Interviewer: A lysine stands near the end of a glutamate-rich helix in our target, a glutaredoxin from Spirochaetota. The binder is an antibody Fv, with heavy chain (HC) and light chain (LC) each numbered sequentially.

The target sequence is: MNFADLPFERKIGQKSDRNIVVYALSTCGFCKKAMSFLDEEGFSYSYIHVDKIPLETKNELKKELKEKFNENVAFPFAIFDDQEHLVGFIRPDWERTLGLEKR

The starting design is: VH: EVQLVESGGGLVQPGGSLRLSCAASGFTFNSRTFHWVRQSPGKGLEWVARINPVTFIIRYADSVKGRFTISADTSKNTAYLQMNSLRAEDTAIYYCSRPRGWILGDLDYWGQGTLVTVSS VL: DIQMTQSPILLSASVGDRVTITCRASQDIRRRLAWYQQRTNGSPRLLIYSATNLQSGVPSRFSGSRSGTDFTLTISSLQPEDIADYYCQQEYSSPYTFGAGTKVEIK

Predicted structure:
């Protein structure tokens, strides 16, 4: 399996202090909402539509995500600074993870 | 067979600069992230930096942030560590290493290391 | 930063002994713990990944275990070639910190 050919895309925003990677499906409403949220808040991030890559590649990627985070893979699957992850788009959780909560 | 070969170490004065290279062979260069890890008698093993050449994500240890730059050249199958504003505490053997997976970070291959000595 | 507290610093044992090295993470790192062996003048070598999985080519006398944030490397019957330094590393989040190391020697 050659991950070097994966069609990752980069979105550049004003806030590049976080490293954000989003694994998504191109037809997923929550994936679109999550990435729209990142766009609105001005974050830079990388993303990939895993439904656009070969099935074998998608399956290997899901195996690695499951092993790393001990989590069944569902989309969007977002990784923050290689340590935190979120599954699905639940706006308060994303705001908390990104330090956007009012305090 | 996977091989990682570091080069570019040497003796430099404090405030000086040095560029390390890590030549990779035996695997698809962009199929993994690349790490630099250093080892010194005073601090043991210390992770320094990582580059993902596909997602464009780079990470640094706080101790080197702003002074060191990690990069990669896929046409040469080589990763680099540019070290600027060197300090005595940067004296170490510098290893490059490759993780076991794309996302998984267990470092399954290590080079032989290259010695960097920062001394007046 | 996640601190990895490794003990003992020095372990002296006889050939055939069961040897245990421990590593404690300062926070939950799930199973993202690796064990490395480094022989004199050598580079680190991966022994155990994901806390408990034996790397290919590593003798079966090596094993790893996890209880919460406490991790253990066990050598079931120490051999002369196991004289080395041993390190744990968390690969959960950057910076990917190492334990201070354990020197294993034969009496």
């Amino acid at each position: 399996m050659n991950f070097a050919d994966l069609p990752f895309e980069r979105k550049i925003g004003q806030k590049s202090d976080r490293n954000i990677v989003v694994y998504a499906l191109s037809t997923c409403g929550f994936c679109k909402k999550a990435m729209s949220f990142l766009d609105e808040e001005g974050f830079s991030y990388s993303y990939i539509h895993v439904d656009k890559i070969p099935l074998e590649t998608k399956n290997e990627l899901k195996k690695e995500l499951k092993e790393k985070f001990n989590e069944n893979v569902a989309f969007p699957f977002a990784i923050f600074d290689d340590q935190e992850h979120l599954v699905g788009f639940i706006r308060p959780d994303w705001e908390r993870t990104l330090g956007l909560e009012k305090r | 067979e996977v091989q990682l070969v570091e080069s570019g170490g040497g003796l430099v004065q404090p405030g000086g600069s040095l560029r390390l290279s890590c030549a990779a062979s035996g695997f698809t260069f962009n199929s993994r992230t690349f790490h630099w890890v250093r080892q010194s008698p005073g601090k043991g093993l210390e992770w320094v930096a990582r580059i993902n050449p596909v997602t464009f994500i780079i990470r640094y240890a706080d101790s080197v942030k702003g002074r060191f730059t990690i990069s990669a050249d896929t046409s040469k199958n080589t990763a680099y560590l540019q070290m600027n504003s060197l300090r005595a505490e940067d004296t170490a053997i510098y290893y490059c290493s490759r993780p076991r997976g794309w996302i998984l970070g267990d470092l399954d291959y290590w080079g032989q290391g290259t010695l960097v000595t920062v001394s007046s | 930063d996640i601190q990895m507290t490794q003990s003992p610093i020095l372990l002296s044992a006889s050939v055939g002994d069961r040897v245990t090295i421990t590593c404690r993470a300062s926070q939950d790192i799930r199973r993202r713990l690796a064990w490395y062996q480094q022989r004199t003048n050598g580079s680190p070598r991966l022994l155990i990944y994901s806390a408990t999985n034996l790397q290919s080519g590593v003798p079966s006398r090596f094993s790893g275990s996890r209880s919460g944030t406490d991790f253990t490397l066990t050598i079931s019957s120490l051999q002369p070639e196991d004289i080395a330094d041993y390190y744990c590393q968390q690969e959960y989040s950057s910076p990917y910190t190492f334990g201070a190391g354990t020197k294993v020697e034969i009496k």

How do they meet?

Designer: All structures and outcomes here are computed, not measured. I mark binder residues HC or LC; the rest are the target's. That lysine, Lys68, and its helix face CDR-H3 and the light chain, CDR-H1 meets the N-terminal loop, and CDR-H2 reaches Phe8, Asn19 and Asp82. Each round is compared with the incumbent, the best design so far.

Interviewer: What does HC Gly101→Tyr do in CDR-H3?

Designer: It brings a large predicted loss. The glycine only grazes Glu64, and with tyrosine the complex cannot be placed reliably. The loop may need glycine's small size or backbone freedom.

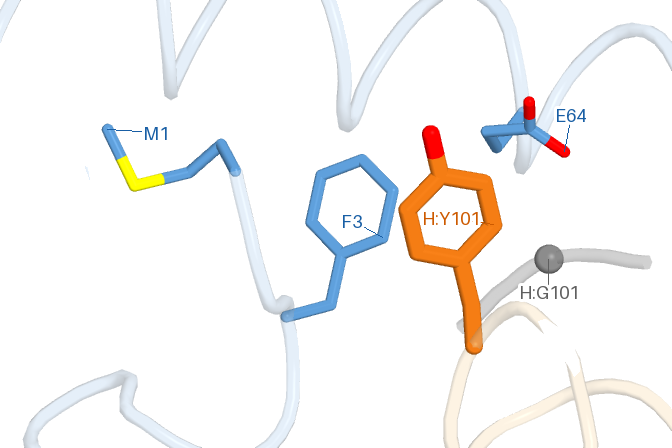
HC Gly101→Tyr near Met1, Phe3 and Glu64, with old side chains gray, new ones orange and target residues blue. Each close-up shows one of several predicted models, with close polar atoms joined by dashes; the text counts only contacts that most of the models share.

Interviewer: And next door, HC Arg100→Phe?

Designer: That ranks far worse. The arginine forms a salt bridge with Glu67, which a neutral ring cannot supply. The variant has no dependable pose, so blaming the missing charge is an inference.

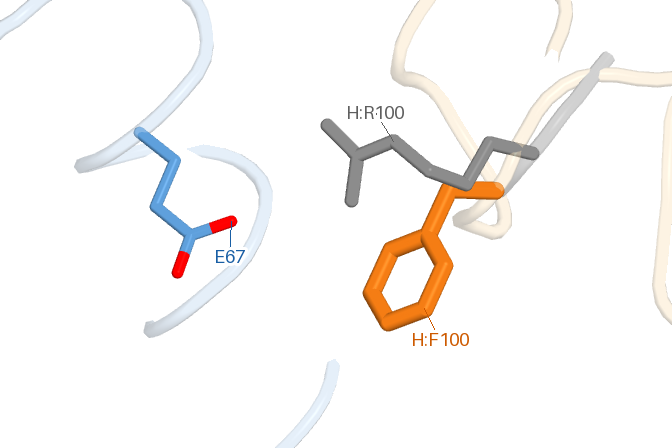
HC Arg100→Phe beside Glu67.

Interviewer: How about LC Glu91→His, in CDR-L3?

Designer: It underperforms badly in silico. The glutamate holds Lys68 through a salt bridge and a backbone hydrogen bond; with histidine, the docking becomes uncertain. An acid plausibly suits the space beside that lysine.

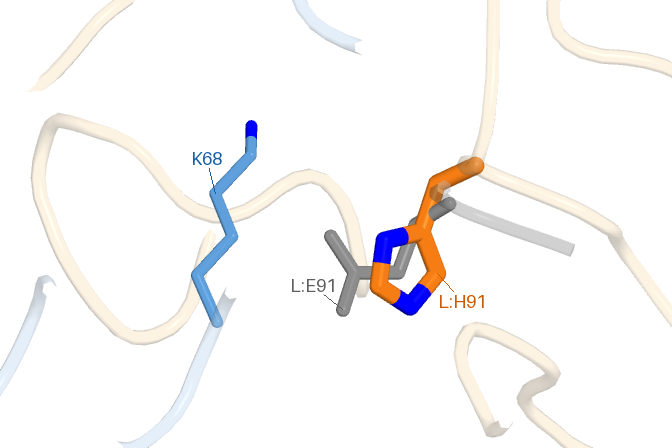
LC Glu91→His beside Lys68.

Interviewer: What comes of combining HC Phe29→Tyr, HC Asn30→Lys and HC Asn52→Val?

Designer: A predicted gain, making this the incumbent. HC position 30, in CDR-H1, trades contact with Ala4 for Phe3, while the other two have no consistent target contact before or after. HC Arg32 and HC Val54 pick up Asp5, though HC Arg100 loses its salt bridge and HC Trp102 leaves Phe3 and Phe8. A better fit along the N-terminal loop may explain it, but no single substitution can take credit.

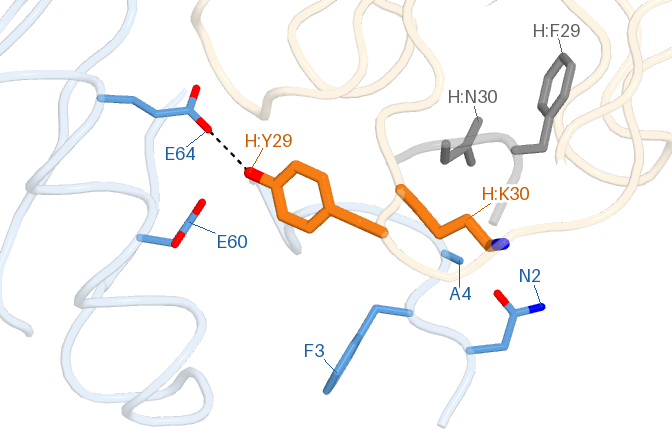
HC Asn30→Lys and HC Phe29→Tyr near Asn2, Phe3, Ala4, Glu60 and Glu64, with the old binder overlaid on the new pose.

Interviewer: What about HC Gly101→Asp?

Designer: The modelled interaction gets much weaker. Glycine's light touch on Glu64 gives way to an unresolved pose. Aspartate could repel that glutamate, but tyrosine fares badly too, so a need for glycine itself fits both better.

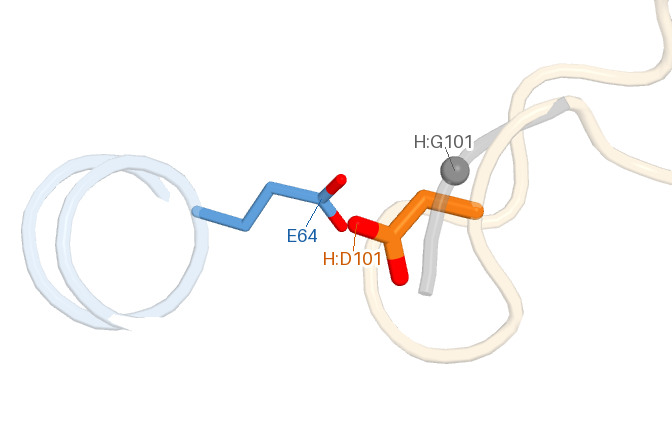
HC Gly101→Asp near Glu64, with the variant overlaid on the earlier pose.

Interviewer: Further along CDR-H3, HC Leu104→Ala?

Designer: The predicted loss is large. Leucine lies against Glu64 and Lys68 and makes a backbone hydrogen bond to Glu64; alanine keeps no lasting contact. The HC Arg32 hydrogen bond to Asp5 and the LC Arg32 salt bridge with Glu67 also go. Charged side chains have hydrocarbon stems, and leucine seems to anchor the loop by covering them.

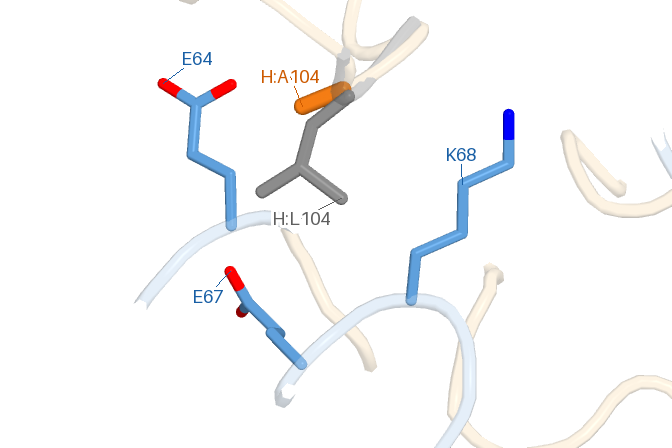
HC Leu104→Ala beside Glu64, Glu67 and Lys68.

Interviewer: How do HC Ser31→Lys, HC Arg32→His and HC Ile58→Thr fare together?

Designer: They rank far worse. In CDR-H1, the serine brushes Asp5 while the arginine rests against it and makes a backbone hydrogen bond; the CDR-H2 isoleucine has no regular contact. The variant yields no reliable pose. Losing the arginine is a reasonable suspect, but nothing isolates it.

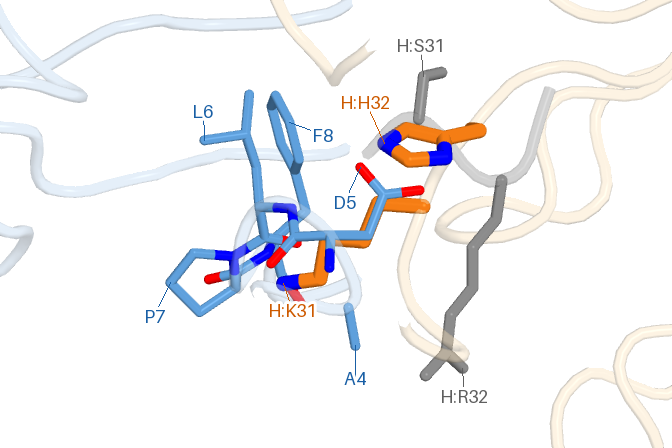
HC Arg32→His and HC Ser31→Lys near Ala4, Asp5, Leu6, Pro7 and Phe8, with the variant overlaid on the earlier pose.

Interviewer: And HC Phe56→Tyr with HC Trp102→Ser and HC Leu104→Tyr?

Designer: That set underperforms heavily in silico. Beforehand, the phenylalanine lies against Arg10, the leucine covers Glu64 and Lys68, and the tryptophan spans Asp5, Leu6, Thr57, Glu60, Leu61 and Glu64. Afterwards, the placement is uncertain. Serine could hardly fill the tryptophan's space, though any of the three may contribute.

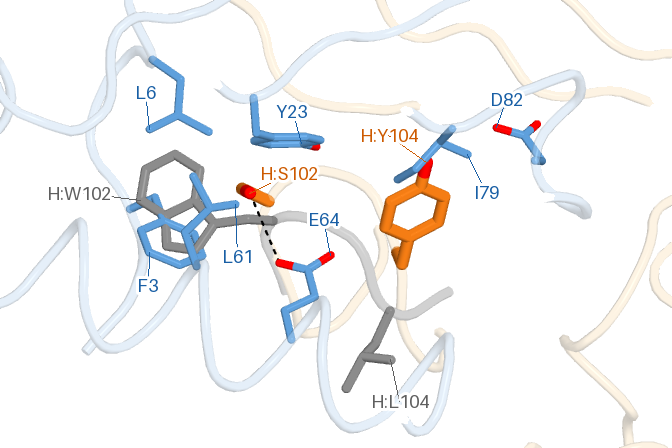
HC Trp102→Ser and HC Leu104→Tyr among Phe3, Leu6, Tyr23, Leu61, Glu64, Ile79 and Asp82.

Interviewer: What does HC Trp102→Lys do alone?

Designer: It gives a large predicted loss. The indole bridges the N-terminal loop and the helix, whereas lysine leaves no trustworthy pose. Despite the surrounding acids, this spot appears to need a broad ring against Leu6 and Leu61 more than a positive charge.

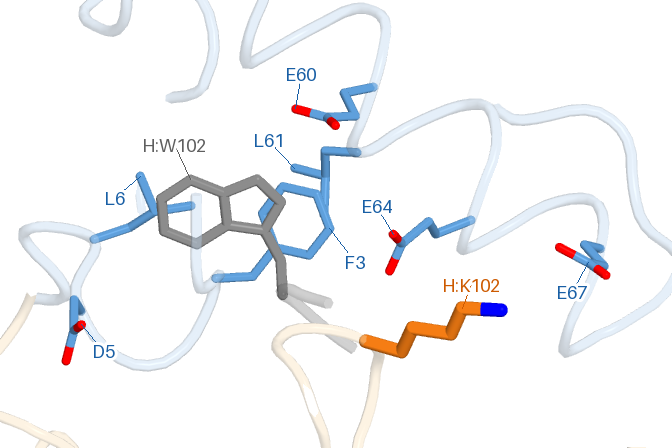
HC Trp102→Lys among Phe3, Asp5, Leu6, Glu60, Leu61, Glu64 and Glu67.

Interviewer: In CDR-H2, what about HC Arg50→Lys?

Designer: The modelled interaction gets stronger, and this becomes the incumbent. Lysine keeps the salt bridge with Asp82, although it sits near the like-charged Lys68. HC Thr55 and HC Phe56 gain backbone hydrogen bonds to Asn19, as HC Thr55 releases Arg10 and Ser46. Perhaps the smaller cation lets the loop settle differently.

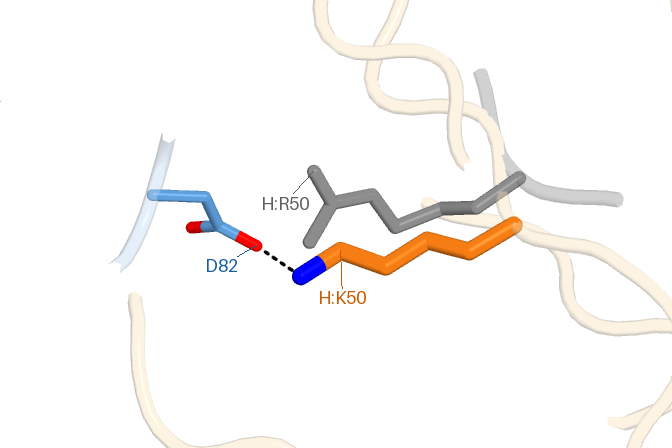
HC Arg50→Lys beside Asp82.

Interviewer: How does LC Arg32→Tyr fare, in CDR-L1?

Designer: It ranks far worse. The salt bridge with Glu67 disappears; tyrosine instead leans on Lys68 and hydrogen-bonds to its backbone. The binder shifts, losing the HC Val54 contact with Asp5 and the HC Thr55 bond to Asn19. The charge pair probably helps set its orientation.

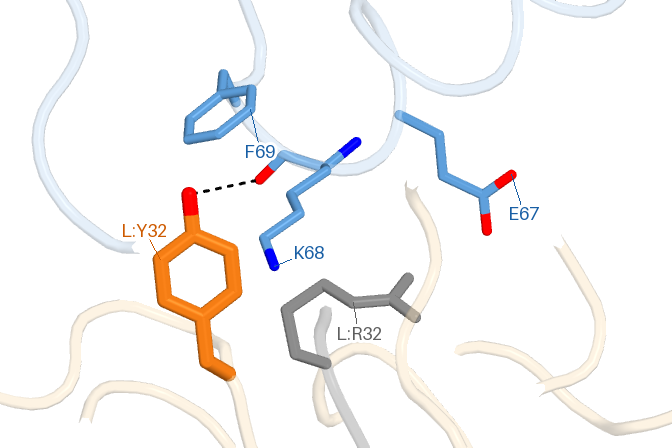
LC Arg32→Tyr beside Glu67, Lys68 and Phe69.

Interviewer: And LC Ser50→Asp, in CDR-L2?

Designer: A large predicted loss follows. Serine hydrogen-bonds to Glu67, while aspartate puts a negative charge beside it. Both CDR-H2 bonds to Asn19 vanish too. Repulsion is the likely cause, since Glu67 otherwise meets a donor and a cation here.

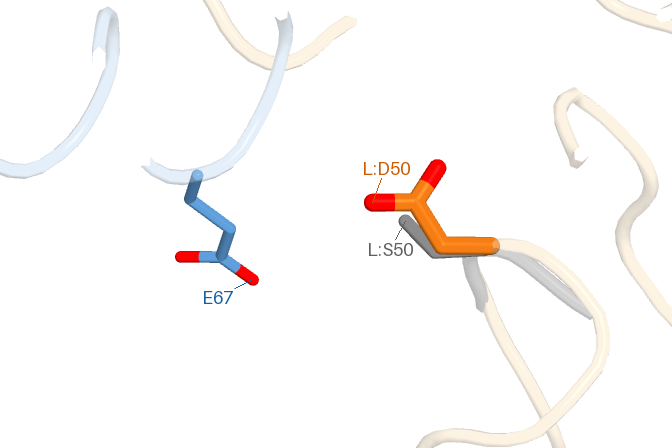
LC Ser50→Asp beside Glu67, with the old binder overlaid on the new pose.

Interviewer: What happens with LC Glu91→Ser?

Designer: It underperforms in silico. In this incumbent the glutamate has no persistent contact, and serine just skims Lys68. HC Ile103 gains contact with Lys68, while HC Trp102 loses a hydrogen bond to Glu60. The local contacts explain little, though both serine and histidine remove a negative charge near the lysine.

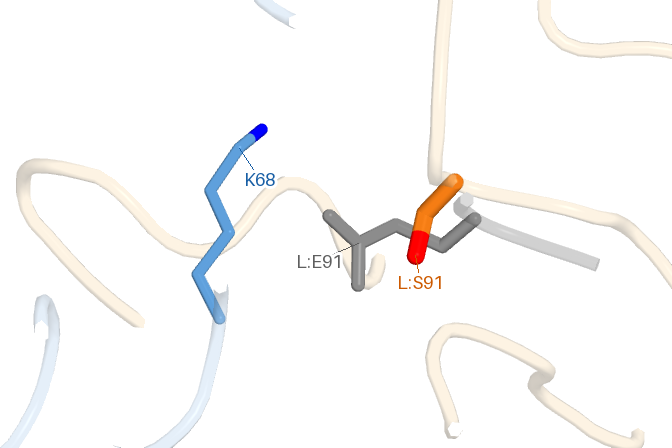
LC Glu91→Ser beside Lys68.

Interviewer: What about HC Ile103→Arg, LC Ser93→Gly and LC Tyr96→Ala together?

Designer: The modelled interaction gets far weaker. The CDR-H3 isoleucine nestles against Leu61, Glu64 and Leu65, while in CDR-L3 the serine and tyrosine hydrogen-bond to Gln83 and Asp82, respectively. No credible pose emerges afterwards. A charge among leucines could be costly, but so could removing two hydroxyls.

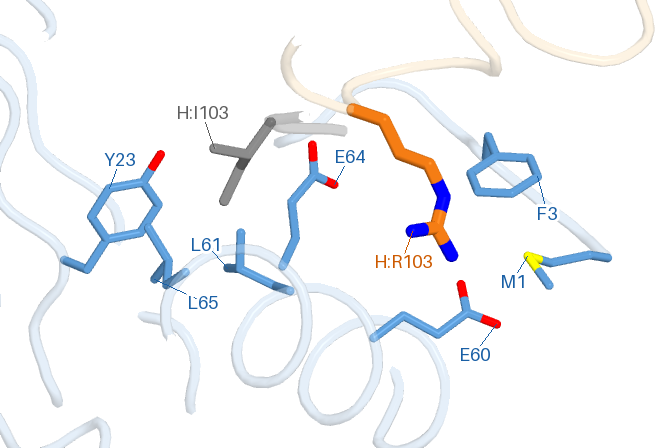
HC Ile103→Arg among Met1, Phe3, Tyr23, Glu60, Leu61, Glu64 and Leu65.

Interviewer: And HC Ile103→Tyr by itself?

Designer: It ranks far worse. Tyrosine keeps Leu65, reaches Ile79 and hydrogen-bonds to Tyr23, and HC Arg100 regains Glu67. However, the Leu61 contact goes, as do the HC Trp102 bond to Glu60 and the HC Val54 contact with Asp5. The longer ring may make its new contacts at its neighbours' expense.

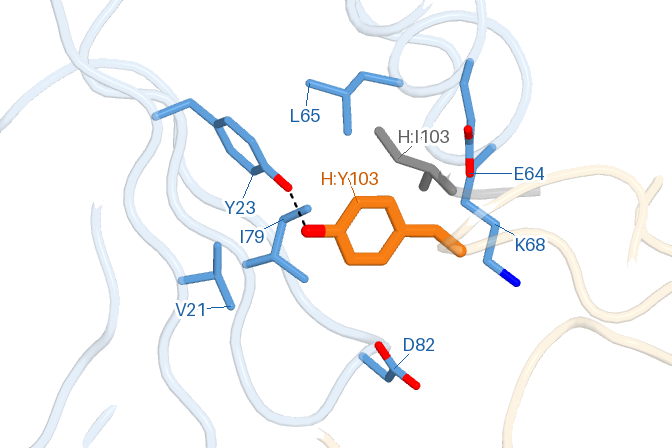
HC Ile103→Tyr among Val21, Tyr23, Glu64, Leu65, Lys68, Ile79 and Asp82.

Interviewer: What follows from HC Phe27→Tyr, HC Tyr29→Phe and HC Leu104→Ser?

Designer: The predicted loss is large. In CDR-H1, HC position 27 loses a faint contact with Phe3, and HC position 29 drifts from Asn2 and Phe3 to Ala4. Leucine's cover over Glu64, Glu67 and Lys68 shrinks to serine's backbone hydrogen bond with Lys68. That echoes the alanine result, although the other substitutions may contribute.

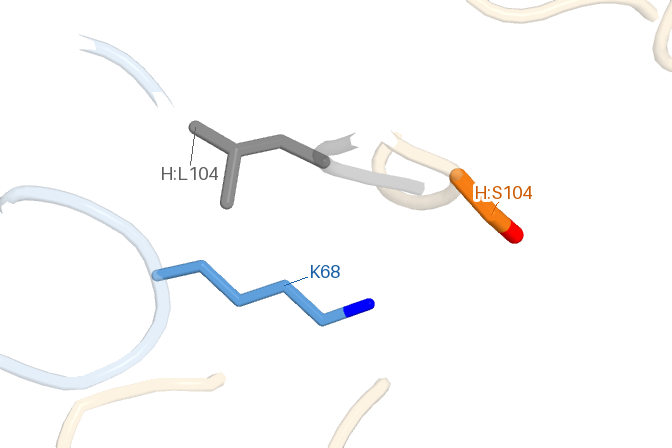
HC Leu104→Ser beside Lys68, with the old binder overlaid on the new pose.

Interviewer: How does LC Tyr92→Leu do, in CDR-L3?

Designer: It outperforms the incumbent in silico and replaces it. The tyrosine has no stable contact by now, and leucine only brushes Lys68. But LC Glu91 recovers its salt bridge with Lys68, and HC Ile103 also closes against that lysine. The benefit looks indirect, perhaps from giving those neighbours room.

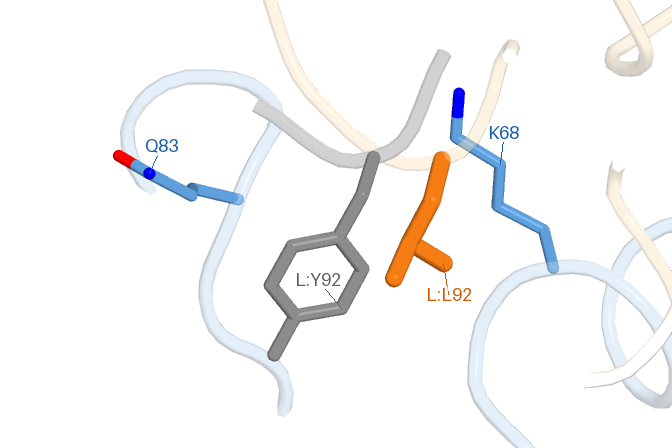
LC Tyr92→Leu near Lys68 and Gln83.

Interviewer: And HC Thr28→Trp, in CDR-H1?

Designer: It ranks about the same, so the incumbent stays. Both residues rest against Phe3. The variant adds backbone-to-backbone hydrogen bonds with Asn2 and Ala4, but HC Trp102 loses its packing against Glu64. Those changes may cancel.

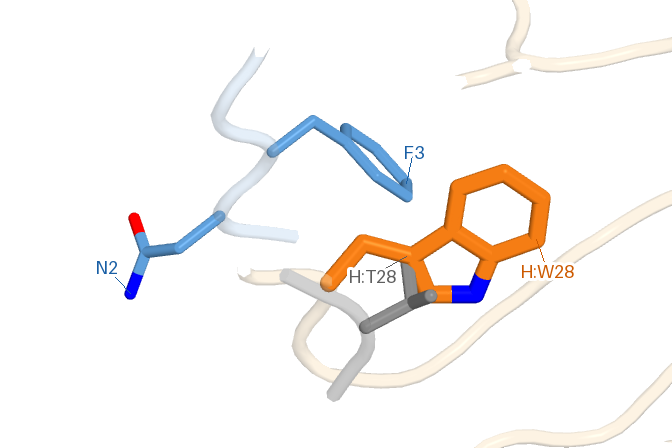
HC Thr28→Trp beside Asn2 and Phe3.

Interviewer: Which design comes out best overall?

Designer: The one carrying HC Phe29→Tyr, HC Asn30→Lys, HC Asn52→Val, HC Arg50→Lys and LC Tyr92→Leu. It ranks far better than the start, and its interface is predicted with confidence.

Its sequence is: VH: EVQLVESGGGLVQPGGSLRLSCAASGFTYKSRTFHWVRQSPGKGLEWVAKIVPVTFIIRYADSVKGRFTISADTSKNTAYLQMNSLRAEDTAIYYCSRPRGWILGDLDYWGQGTLVTVSS VL: DIQMTQSPILLSASVGDRVTITCRASQDIRRRLAWYQQRTNGSPRLLIYSATNLQSGVPSRFSGSRSGTDFTLTISSLQPEDIADYYCQQELSSPYTFGAGTKVEIK

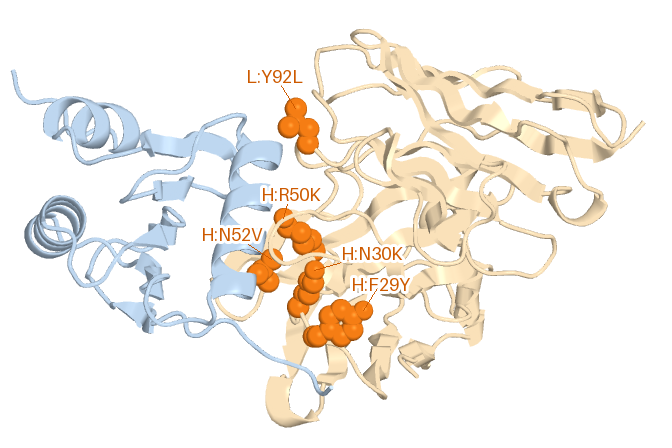
The whole final complex, with the target pale blue, the binder pale orange and side chains that differ from the start as orange spheres.

Interviewer: So what does this target want from a binder?

Designer: The predictions favor a hydrophobic CDR-H3 against the helix: flexible HC Gly101, a broad ring at HC Trp102 between Leu6 and Leu61, compact HC Ile103 against Leu61 and Leu65, and HC Leu104 over the stems of Glu64, Glu67 and Lys68.

Around that core, they favor complementary polar partners. Glu67 takes LC Arg32 and the hydroxyl of LC Ser50, Lys68 takes LC Glu91 with leucine next door, and Asp82 takes HC Lys50. The final model also pairs HC Lys30 with Glu60 and HC Arg32 with Asp5, though neither is tested alone, and HC Arg100 seems worth keeping even without a constant salt bridge.

They disfavor replacing the glycine or tryptophan, shrinking HC Leu104, enlarging HC Ile103, and facing Glu67 with an acid or stripping away its positive partners.